# Mutating a minibinder against a ChsH2 zinc ribbon protein

The starting design is an 80-residue minibinder modelled against a ChsH2 rubredoxin-like zinc ribbon domain-containing protein from Burkholderiales.

Starting design: QLFFRIKDDPNGTIVEISVKQVRKLLGKSYDESATKQFMPSIASPAIEKYGWKIFELSIPRFEDEDGDAWFSQEFENLEQ

Target: MADAKPAAALTVLPYLETVGGDVHLLATQCDECGYHTFPPSTVCPRCMSLAVRPLRLQGQGVLYSYTTLRHGQGTAYAGYVDFPERIRVFGHLGGYTDAAPPVCDSLVRVVAAEPVEGARTSAPVDFKFVAAEATR

Folding the sequences together gives this model.
Amino acid sequence: MADAKPAAALTVLPYLETVGGDVHLLATQCDECGYHTFPPSTVCPRCMSLAVRPLRLQGQGVLYSYTTLRHGQGTAYAGYVDFPERIRVFGHLGGYTDAAPPVCDSLVRVVAAEPVEGARTSAPVDFKFVAAEATR
Amino acid sequence: QLFFRIKDDPNGTIVEISVKQVRKLLGKSYDESATKQFMPSIASPAIEKYGWKIFELSIPRFEDEDGDAWFSQEFENLEQ
């Protein structure tokens, strides 16, 4: 019995890649105007050029800024991470608490989002950032 | 052509992107979950001049006078 193809058709192109257990975000670079974009695109959103190609981001970046997300009981965090490839990516921040909130300018790493809440929802957050020194 | 518009606002920077442009990047309709996950990244180069470290973010959906749907990404600086 074959399952339907992944319901992760949230984007035209894949944006996550796991290589040897390491998680990388995938972006697009434009050869005409130099724009880097996430999620990946078949056309540059700045200049409309079709001269784009894949750009794999490193597994770590620098947390630039963050916000709180107030849903349900707990406090969740999300923020902008700057990667060495001159691109800023927004995502959820895991492993932080009110007592130990995110620290701007700290190193974070990309991890796959794990289904901790009974693994039921069909539209989970499938990547997040955690402190680079955290083992998990 | 830009996929988004930038508006300066006394309380923060507003970035607007049409649902049609979002669909060019996401491949599906303007699914709210996908939009909220990716729109801040799509618009990040347009807001790179932010000096704000701690902020509030909202992404309301609205329709213009022609009935076209848009998302507005609004930032509010919480630093003083």
């Amino acid at each position: 019995m074959a399952d339907a193809k992944p319901a992760a058709a949230l984007t035209v192109l894949p944006y996550l890649e796991t290589v040897g257990g390491d998680v990388h975000l995938l972006a697009t670079q434009c050869d005409e105007c130099g724009y880097h974009t996430f999620p990946p695109s078949t056309v540059c959103p700045r200049c409309m050029s079709l001269a784009v190609r894949p750009l794999r981001l490193q597994g770590q970046g620098v947390l630039y800024s963050y916000t709180t997300l107030r849903h349900g009981q707990g406090t969740a965090y999300a923020g902008y991470v700057d990667f060495p490839e001159r691109i800023r990516v927004f995502g959820h921040l895991g492993g932080y608490t009110d007592a130990a909130p995110p620290v701007c300018d700290s190193l974070v790493r990309v991890v796959a989002a794990e289904p901790v809440e009974g693994a039921r929802t069909s539209a989970p957050v499938d990547f997040k950032f955690v402190a680079a020194e955290a083992t998990r | 052509q830009l996929f988004f518009r930038i508006k300066d606002d006394p309380n923060g920077t507003i970035v607007e992107i049409s649902v049609k442009q979002v669909r060019k990047l996401l491949g599906k309709s303007y699914d709210e979950s996908a939009t909220k996950q990716f729109m801040p990244s799509i618009a990040s180069p347009a807001i790179e001049k932010y000096g704000w470290k701690i902020f509030e973010l909202s992404i309301p959906r609205f329709e213009d006078e022609d009935g076209d749907a848009w998302f507005s990404q609004e930032f509010e600086n919480l630093e003083q």

The binder's second helix lies against the target's Phe38–Pro39 loop and reaches target Tyr80 and Phe90. Alongside it, binder Lys53 and Phe55 pair through their backbones with target Tyr66, as neighbouring β-strands do. All structures and effects described here are computed, with no binding measured.

Mutations are always in the binder. Each variant is made from and compared with the reference, the best design so far, initially the starting design.

## 1. L25A and P40A

Binder Leu25, in helix 1, rests on target Ser41, while binder Pro40, in helix 2, touches target Phe90 and makes a backbone hydrogen bond to target Tyr80. Predicted affinity falls, and the binder has no reliable placement. Both alanines remove nonpolar surface, which may loosen the fit.

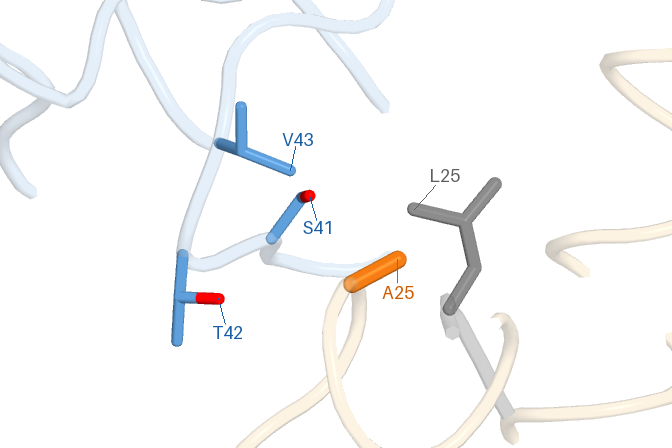
L25A near target Ser41, Thr42 and Val43, with the old side chain gray, the new one orange and target residues blue. Only one of the repeated predictions is pictured each time, with dashes for its possible hydrogen bonds; the text goes by what most predictions agree on, which may be fewer bonds.

## 2. F38W and I54F

Binder Phe38, in helix 2, nestles against target Tyr15, Phe38 and Pro39; binder Ile54, in a loop, contacts target Tyr66. The variant ranks far worse, with an uncertain pose. Either larger side chain could crowd its site.

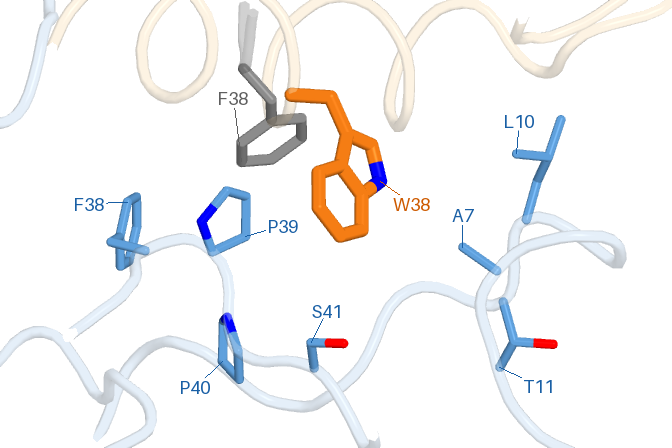
F38W beside target Phe38 and Pro39.

## 3. P40A and W70T

Binder Pro40 lies against target Phe90, whereas binder Trp70, in strand 5, has no persistent target contact. The pair is expected to reduce affinity and gives no dependable pose. Both P40A variants lose ground, suggesting that the proline ring matters, though neither isolates it.

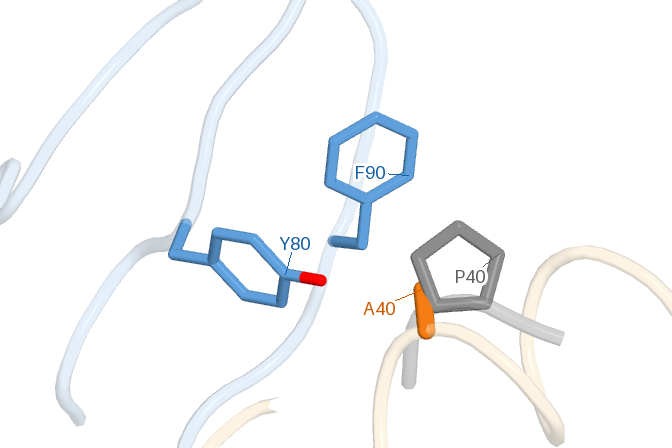
P40A with target Tyr80 and Phe90.

## 4. Y50T and E56Q

Binder Tyr50, in helix 2, grazes target Tyr64, and binder Glu56, in strand 3, forms a salt bridge with target Arg70. Predicted affinity falls sharply, and the placement is unresolved. Neutral glutamine cannot keep the salt bridge, one possible cause.

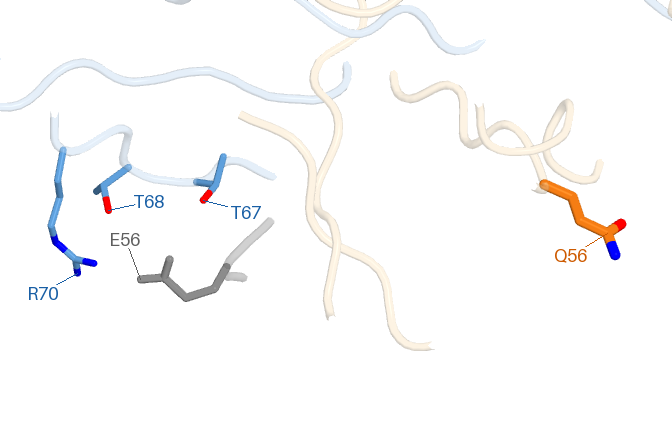
E56Q near target Thr67 and Arg70, overlaid on the reference pose.

## 5. L2I and I42K

Binder Leu2, near the N-terminus, brushes target Pro45 and Met48; binder Ile42, in helix 2, sits on target Pro39. This variant ranks much worse and lacks a trustworthy pose. Lysine plausibly brings a charge into a nonpolar contact.

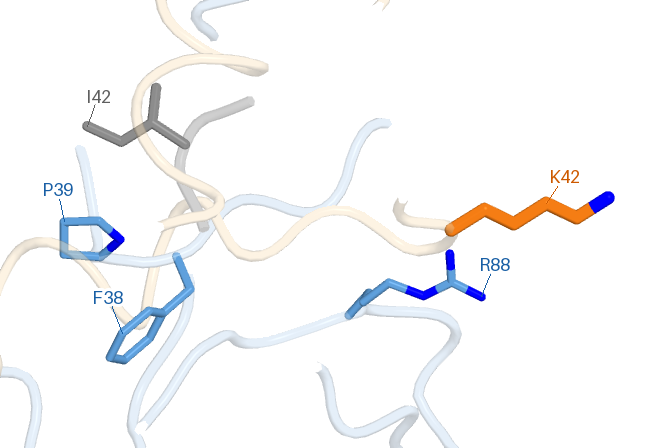
I42K near target Phe38, Pro39 and Arg88, overlaid on the reference pose.

## 6. F38W and L57V

Binder Phe38 contacts target Tyr15, Phe38 and Pro39, and binder Leu57, in strand 3, leans on target Phe90. Predicted affinity falls, leaving the contacts uncertain. Tryptophan may be too bulky, or valine too short to reach the target's ring.

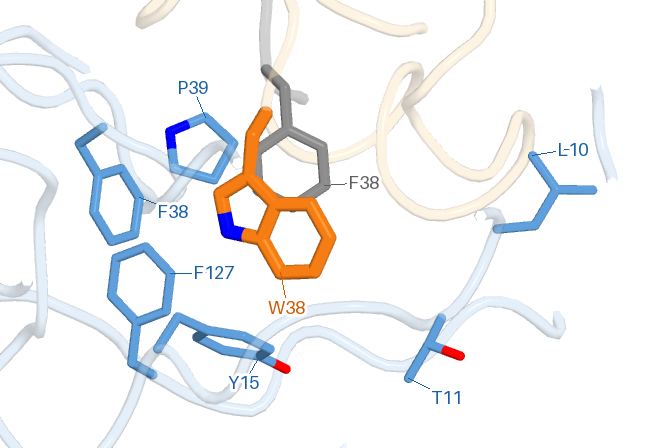
F38W among target Tyr15, Phe38 and Pro39.

## 7. F38L and I54Y

These mutations replace binder Phe38, against target Tyr15, Phe38 and Pro39, and binder Ile54, against target Tyr66. They are expected to reduce affinity greatly, and no clear pose emerges. Leucine lacks a flat ring, while tyrosine, like phenylalanine earlier, may fit position 54 poorly.

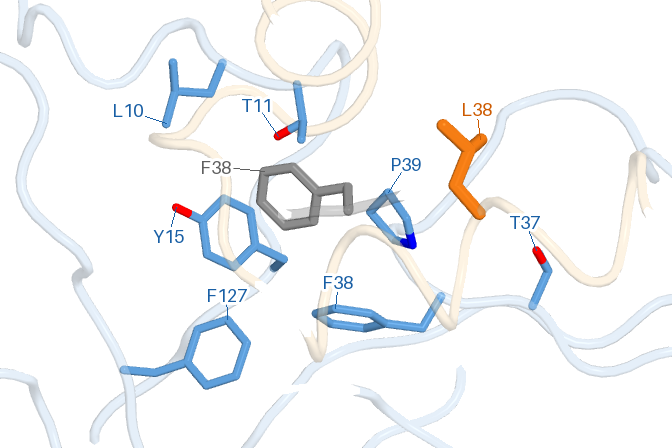
F38L among target Tyr15, Phe38 and Pro39, overlaid on the reference pose.

## 8. L2F and E48R

Binder Leu2 only skims target Pro45 and Met48, as binder Glu48, in helix 2, does target Arg88. The variant ranks far worse, without a settled placement. Repulsion between arginines is conceivable, but such faint contacts explain little.

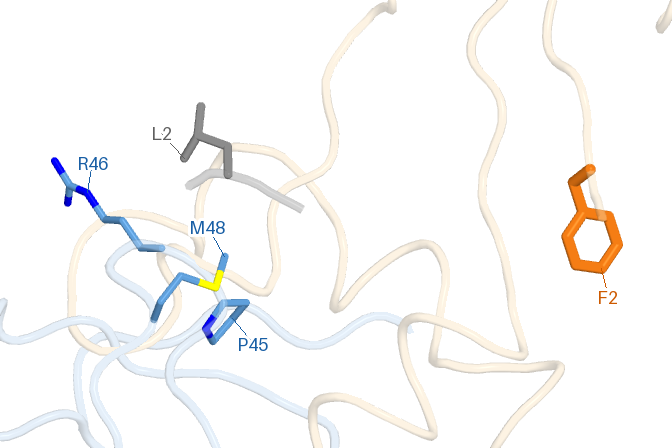
L2F near target Pro45 and Met48, overlaid on the reference pose.

## 9. L26M and F38W

Binder Leu26, in helix 1, and binder Phe38 both touch target Pro39, the latter also meeting target Tyr15 and Phe38. Predicted affinity falls steeply, and the pose is unreliable. Tryptophan has now fared badly with three different partners, suggesting a poor fit at position 38.

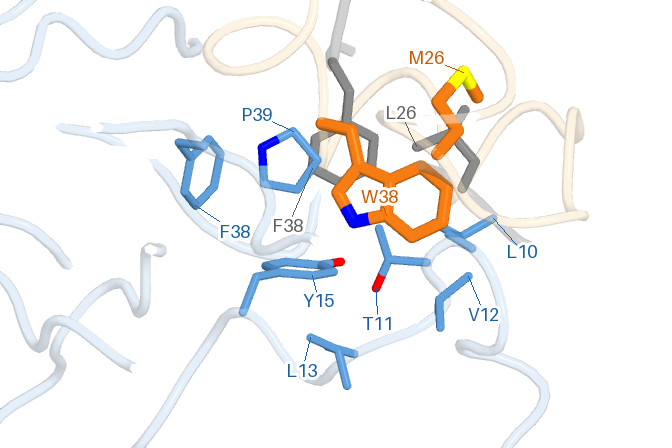
F38W and L26M near target Tyr15, Phe38 and Pro39, overlaid on the reference pose.

## 10. S44H and F55W

Binder Ser44, in helix 2, lightly touches target Tyr80 and Arg88. Binder Phe55, in strand 3, lies along target Ser65, Tyr66, Thr67 and Tyr80. The variant ranks worse, with its contacts undetermined. Both replacements add bulk near target Tyr80, where room may be limited.

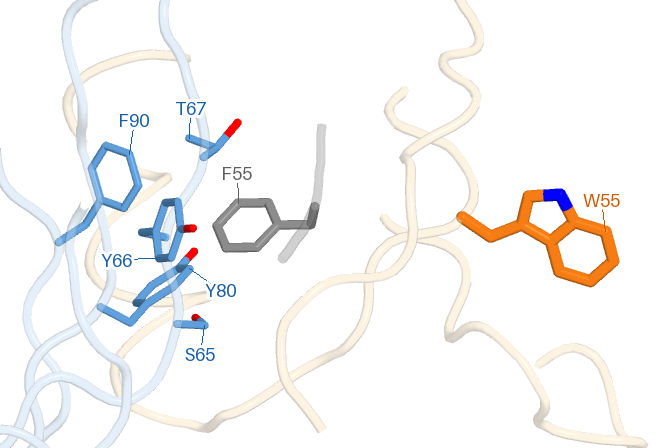
F55W with target Tyr66, Thr67 and Tyr80, overlaid on the reference pose.

## 11. K36E and S44A

Binder Lys36, in helix 2, makes no lasting target contact, and binder Ser44 just reaches target Tyr80 and Arg88. Predicted affinity rises markedly, and this variant becomes the reference.

Binder Ala44 now packs against both target residues, while binder Glu36 has no consistent contact and binder Leu25 leaves target Ser41. Alanine favors helices and has no hydroxyl to bury, which may let helix 2 sit more snugly. The charge reversal could also contribute.

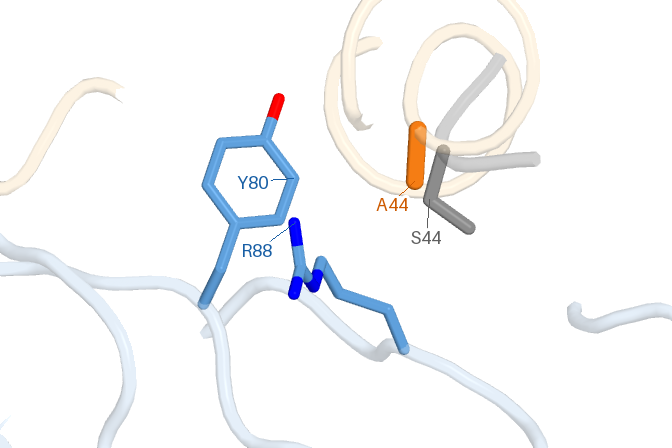
S44A with target Tyr80 and Arg88.

## 12. Q37W and F38L

Binder Gln37, in helix 2, hydrogen-bonds to target Asp126, next to binder Phe38 on target Tyr15, Phe38 and Pro39. The pair ranks far worse and cannot be placed reliably. Losing either the polar amide or the phenyl ring could be responsible.

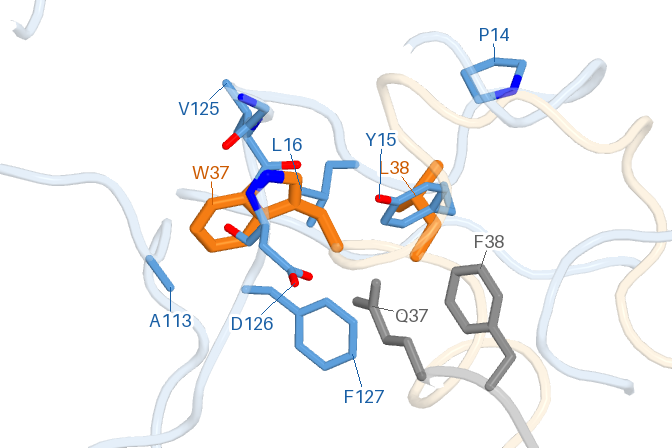
Q37W and F38L near target Tyr15, Pro124 and Asp126, overlaid on the reference pose.

## 13. W52F and F75I

Binder Trp52, in a loop, grazes target Tyr64 and Ser65; binder Phe75, in strand 5, rests on target Tyr80. The mutations are expected to enhance affinity greatly, and both join the reference.

Binder Phe52 settles against target Ser65 and Tyr80, while binder Ile75 only brushes Tyr80 and binder Ile47 loses it. Elsewhere, binder Ser29 gains a hydrogen bond to the backbone of target Thr11, binder Tyr30 meets target Val12, and binder Gln37 meets target Ala123. The two smaller side chains may together let the binder reseat around target Tyr80.

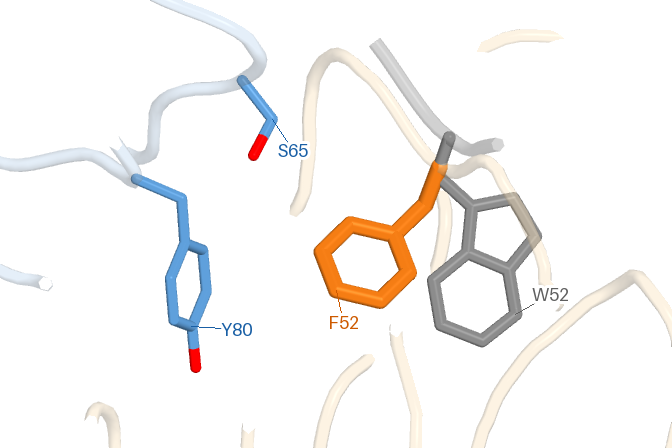
W52F with target Ser65 and Tyr80.

## 14. E48M and I75Y

Binder Glu48 and Ile75 make only glancing contact with target Arg88 and Tyr80, respectively. Predicted affinity falls sharply, with no dependable pose. Restoring a ring at position 75 might undo the new packing, and methionine removes a possibly useful negative charge.

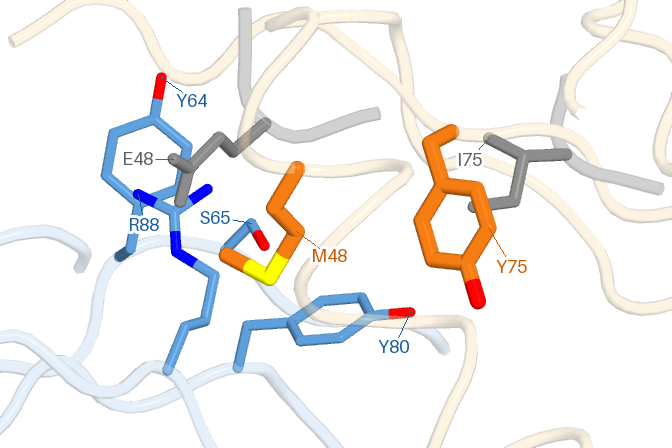
I75Y and E48M near target Tyr80 and Arg88, overlaid on the reference pose.

## 15. F38I and F52Y

Binder Phe38 now touches target Val12, Tyr15, Phe38, Pro39 and Pro124, and binder Phe52 touches target Ser65 and Tyr80. The variant ranks much worse, its placement uncertain. Isoleucine may fill the first site poorly, or tyrosine's hydroxyl may crowd the second.

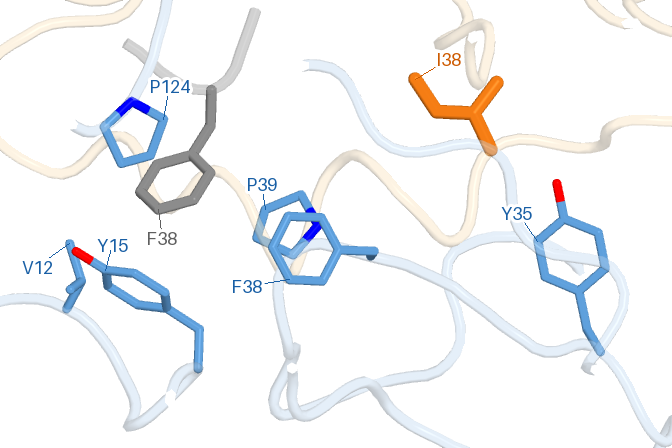
F38I among target Val12, Tyr15, Phe38 and Pro39, overlaid on the reference pose.

## 16. L25V and K53G

Binder Leu25 now contacts target Val43 and Met48. Binder Lys53 lies against target Tyr64 and Cys104, pairs with the backbone of target Tyr66 and forms a salt bridge with target Asp105. A large fall in affinity is predicted, and the pose is unclear. Glycine forfeits the side-chain contacts and may loosen the backbone pairing; valine also shortens position 25.

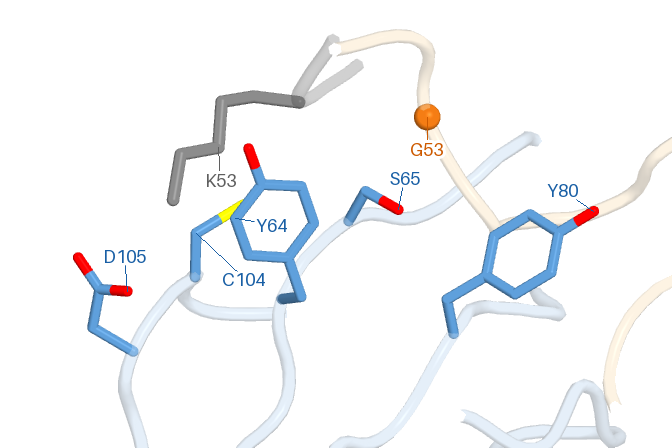
K53G near target Tyr64, Cys104 and Asp105, overlaid on the reference pose.

## 17. L26S and F55I

Binder Leu26 now sits on target Ser41, while binder Phe55 spans target Ser65 to Thr67 and Tyr80. This pair ranks far worse, giving no reliable contacts. Serine sheds nonpolar surface, and position 55 may need phenylalanine's shape, since the tryptophan variant also lost ground.

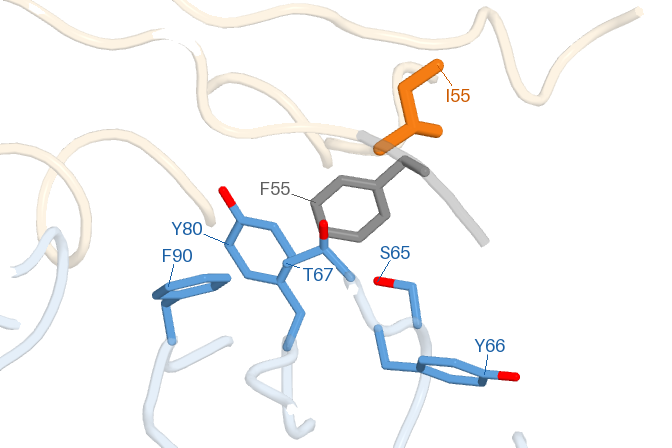
F55I with target Tyr66, Thr67 and Tyr80, overlaid on the reference pose.

## 18. E56D and I59V

Binder Glu56 now only brushes target Thr67, and binder Ile59, in a loop, contacts target Ser122. Predicted affinity falls steeply, without a well-defined pose. Each side chain loses just one carbon, and the contacts do not explain so large an effect.

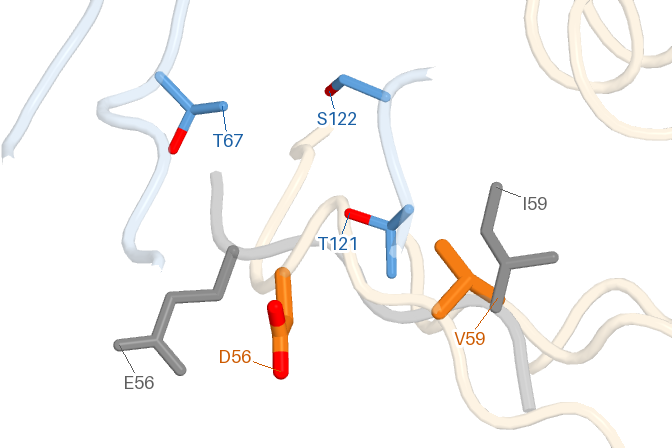
I59V and E56D near target Thr67, Thr121 and Ser122.

## The final design and what the target wants

The best design is variant 13, carrying K36E, S44A, W52F and F75I. It ranks far better than the start, and its interface is confidently predicted.

Final design: QLFFRIKDDPNGTIVEISVKQVRKLLGKSYDESATEQFMPSIAAPAIEKYGFKIFELSIPRFEDEDGDAWFSQEIENLEQ

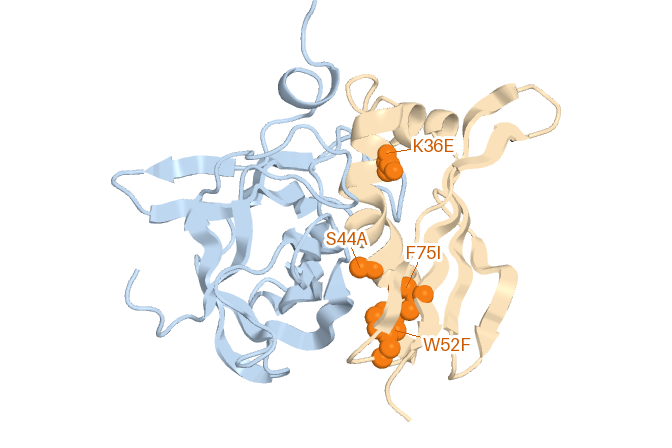
The final complex, with the target pale blue, the binder pale orange and the changed side chains as orange spheres.

The predictions favor nonpolar packing around two parts of the target. At target Tyr15, Phe38 and Pro39, they favor phenylalanine at binder position 38, supported by binder Ile42 and Tyr30. Around target Tyr80 and Phe90, they favor binder Pro40, a small Ala44, phenylalanines at 52 and 55, and Leu57, with isoleucine at 75 on the margin.

Polar contacts complete the modelled interface. Binder Lys53 and Phe55 pair with the backbone of target Tyr66, and Lys53 forms a salt bridge with target Asp105. In the final model, binder Glu36 also forms one with target Arg120.

The predictions argue against replacing binder Phe38, Pro40, Lys53 or Phe55, putting aromatics at 54 or a charge at 42, and adding bulk near target Tyr80. Because every variant carries two mutations, these single-position preferences remain inferences.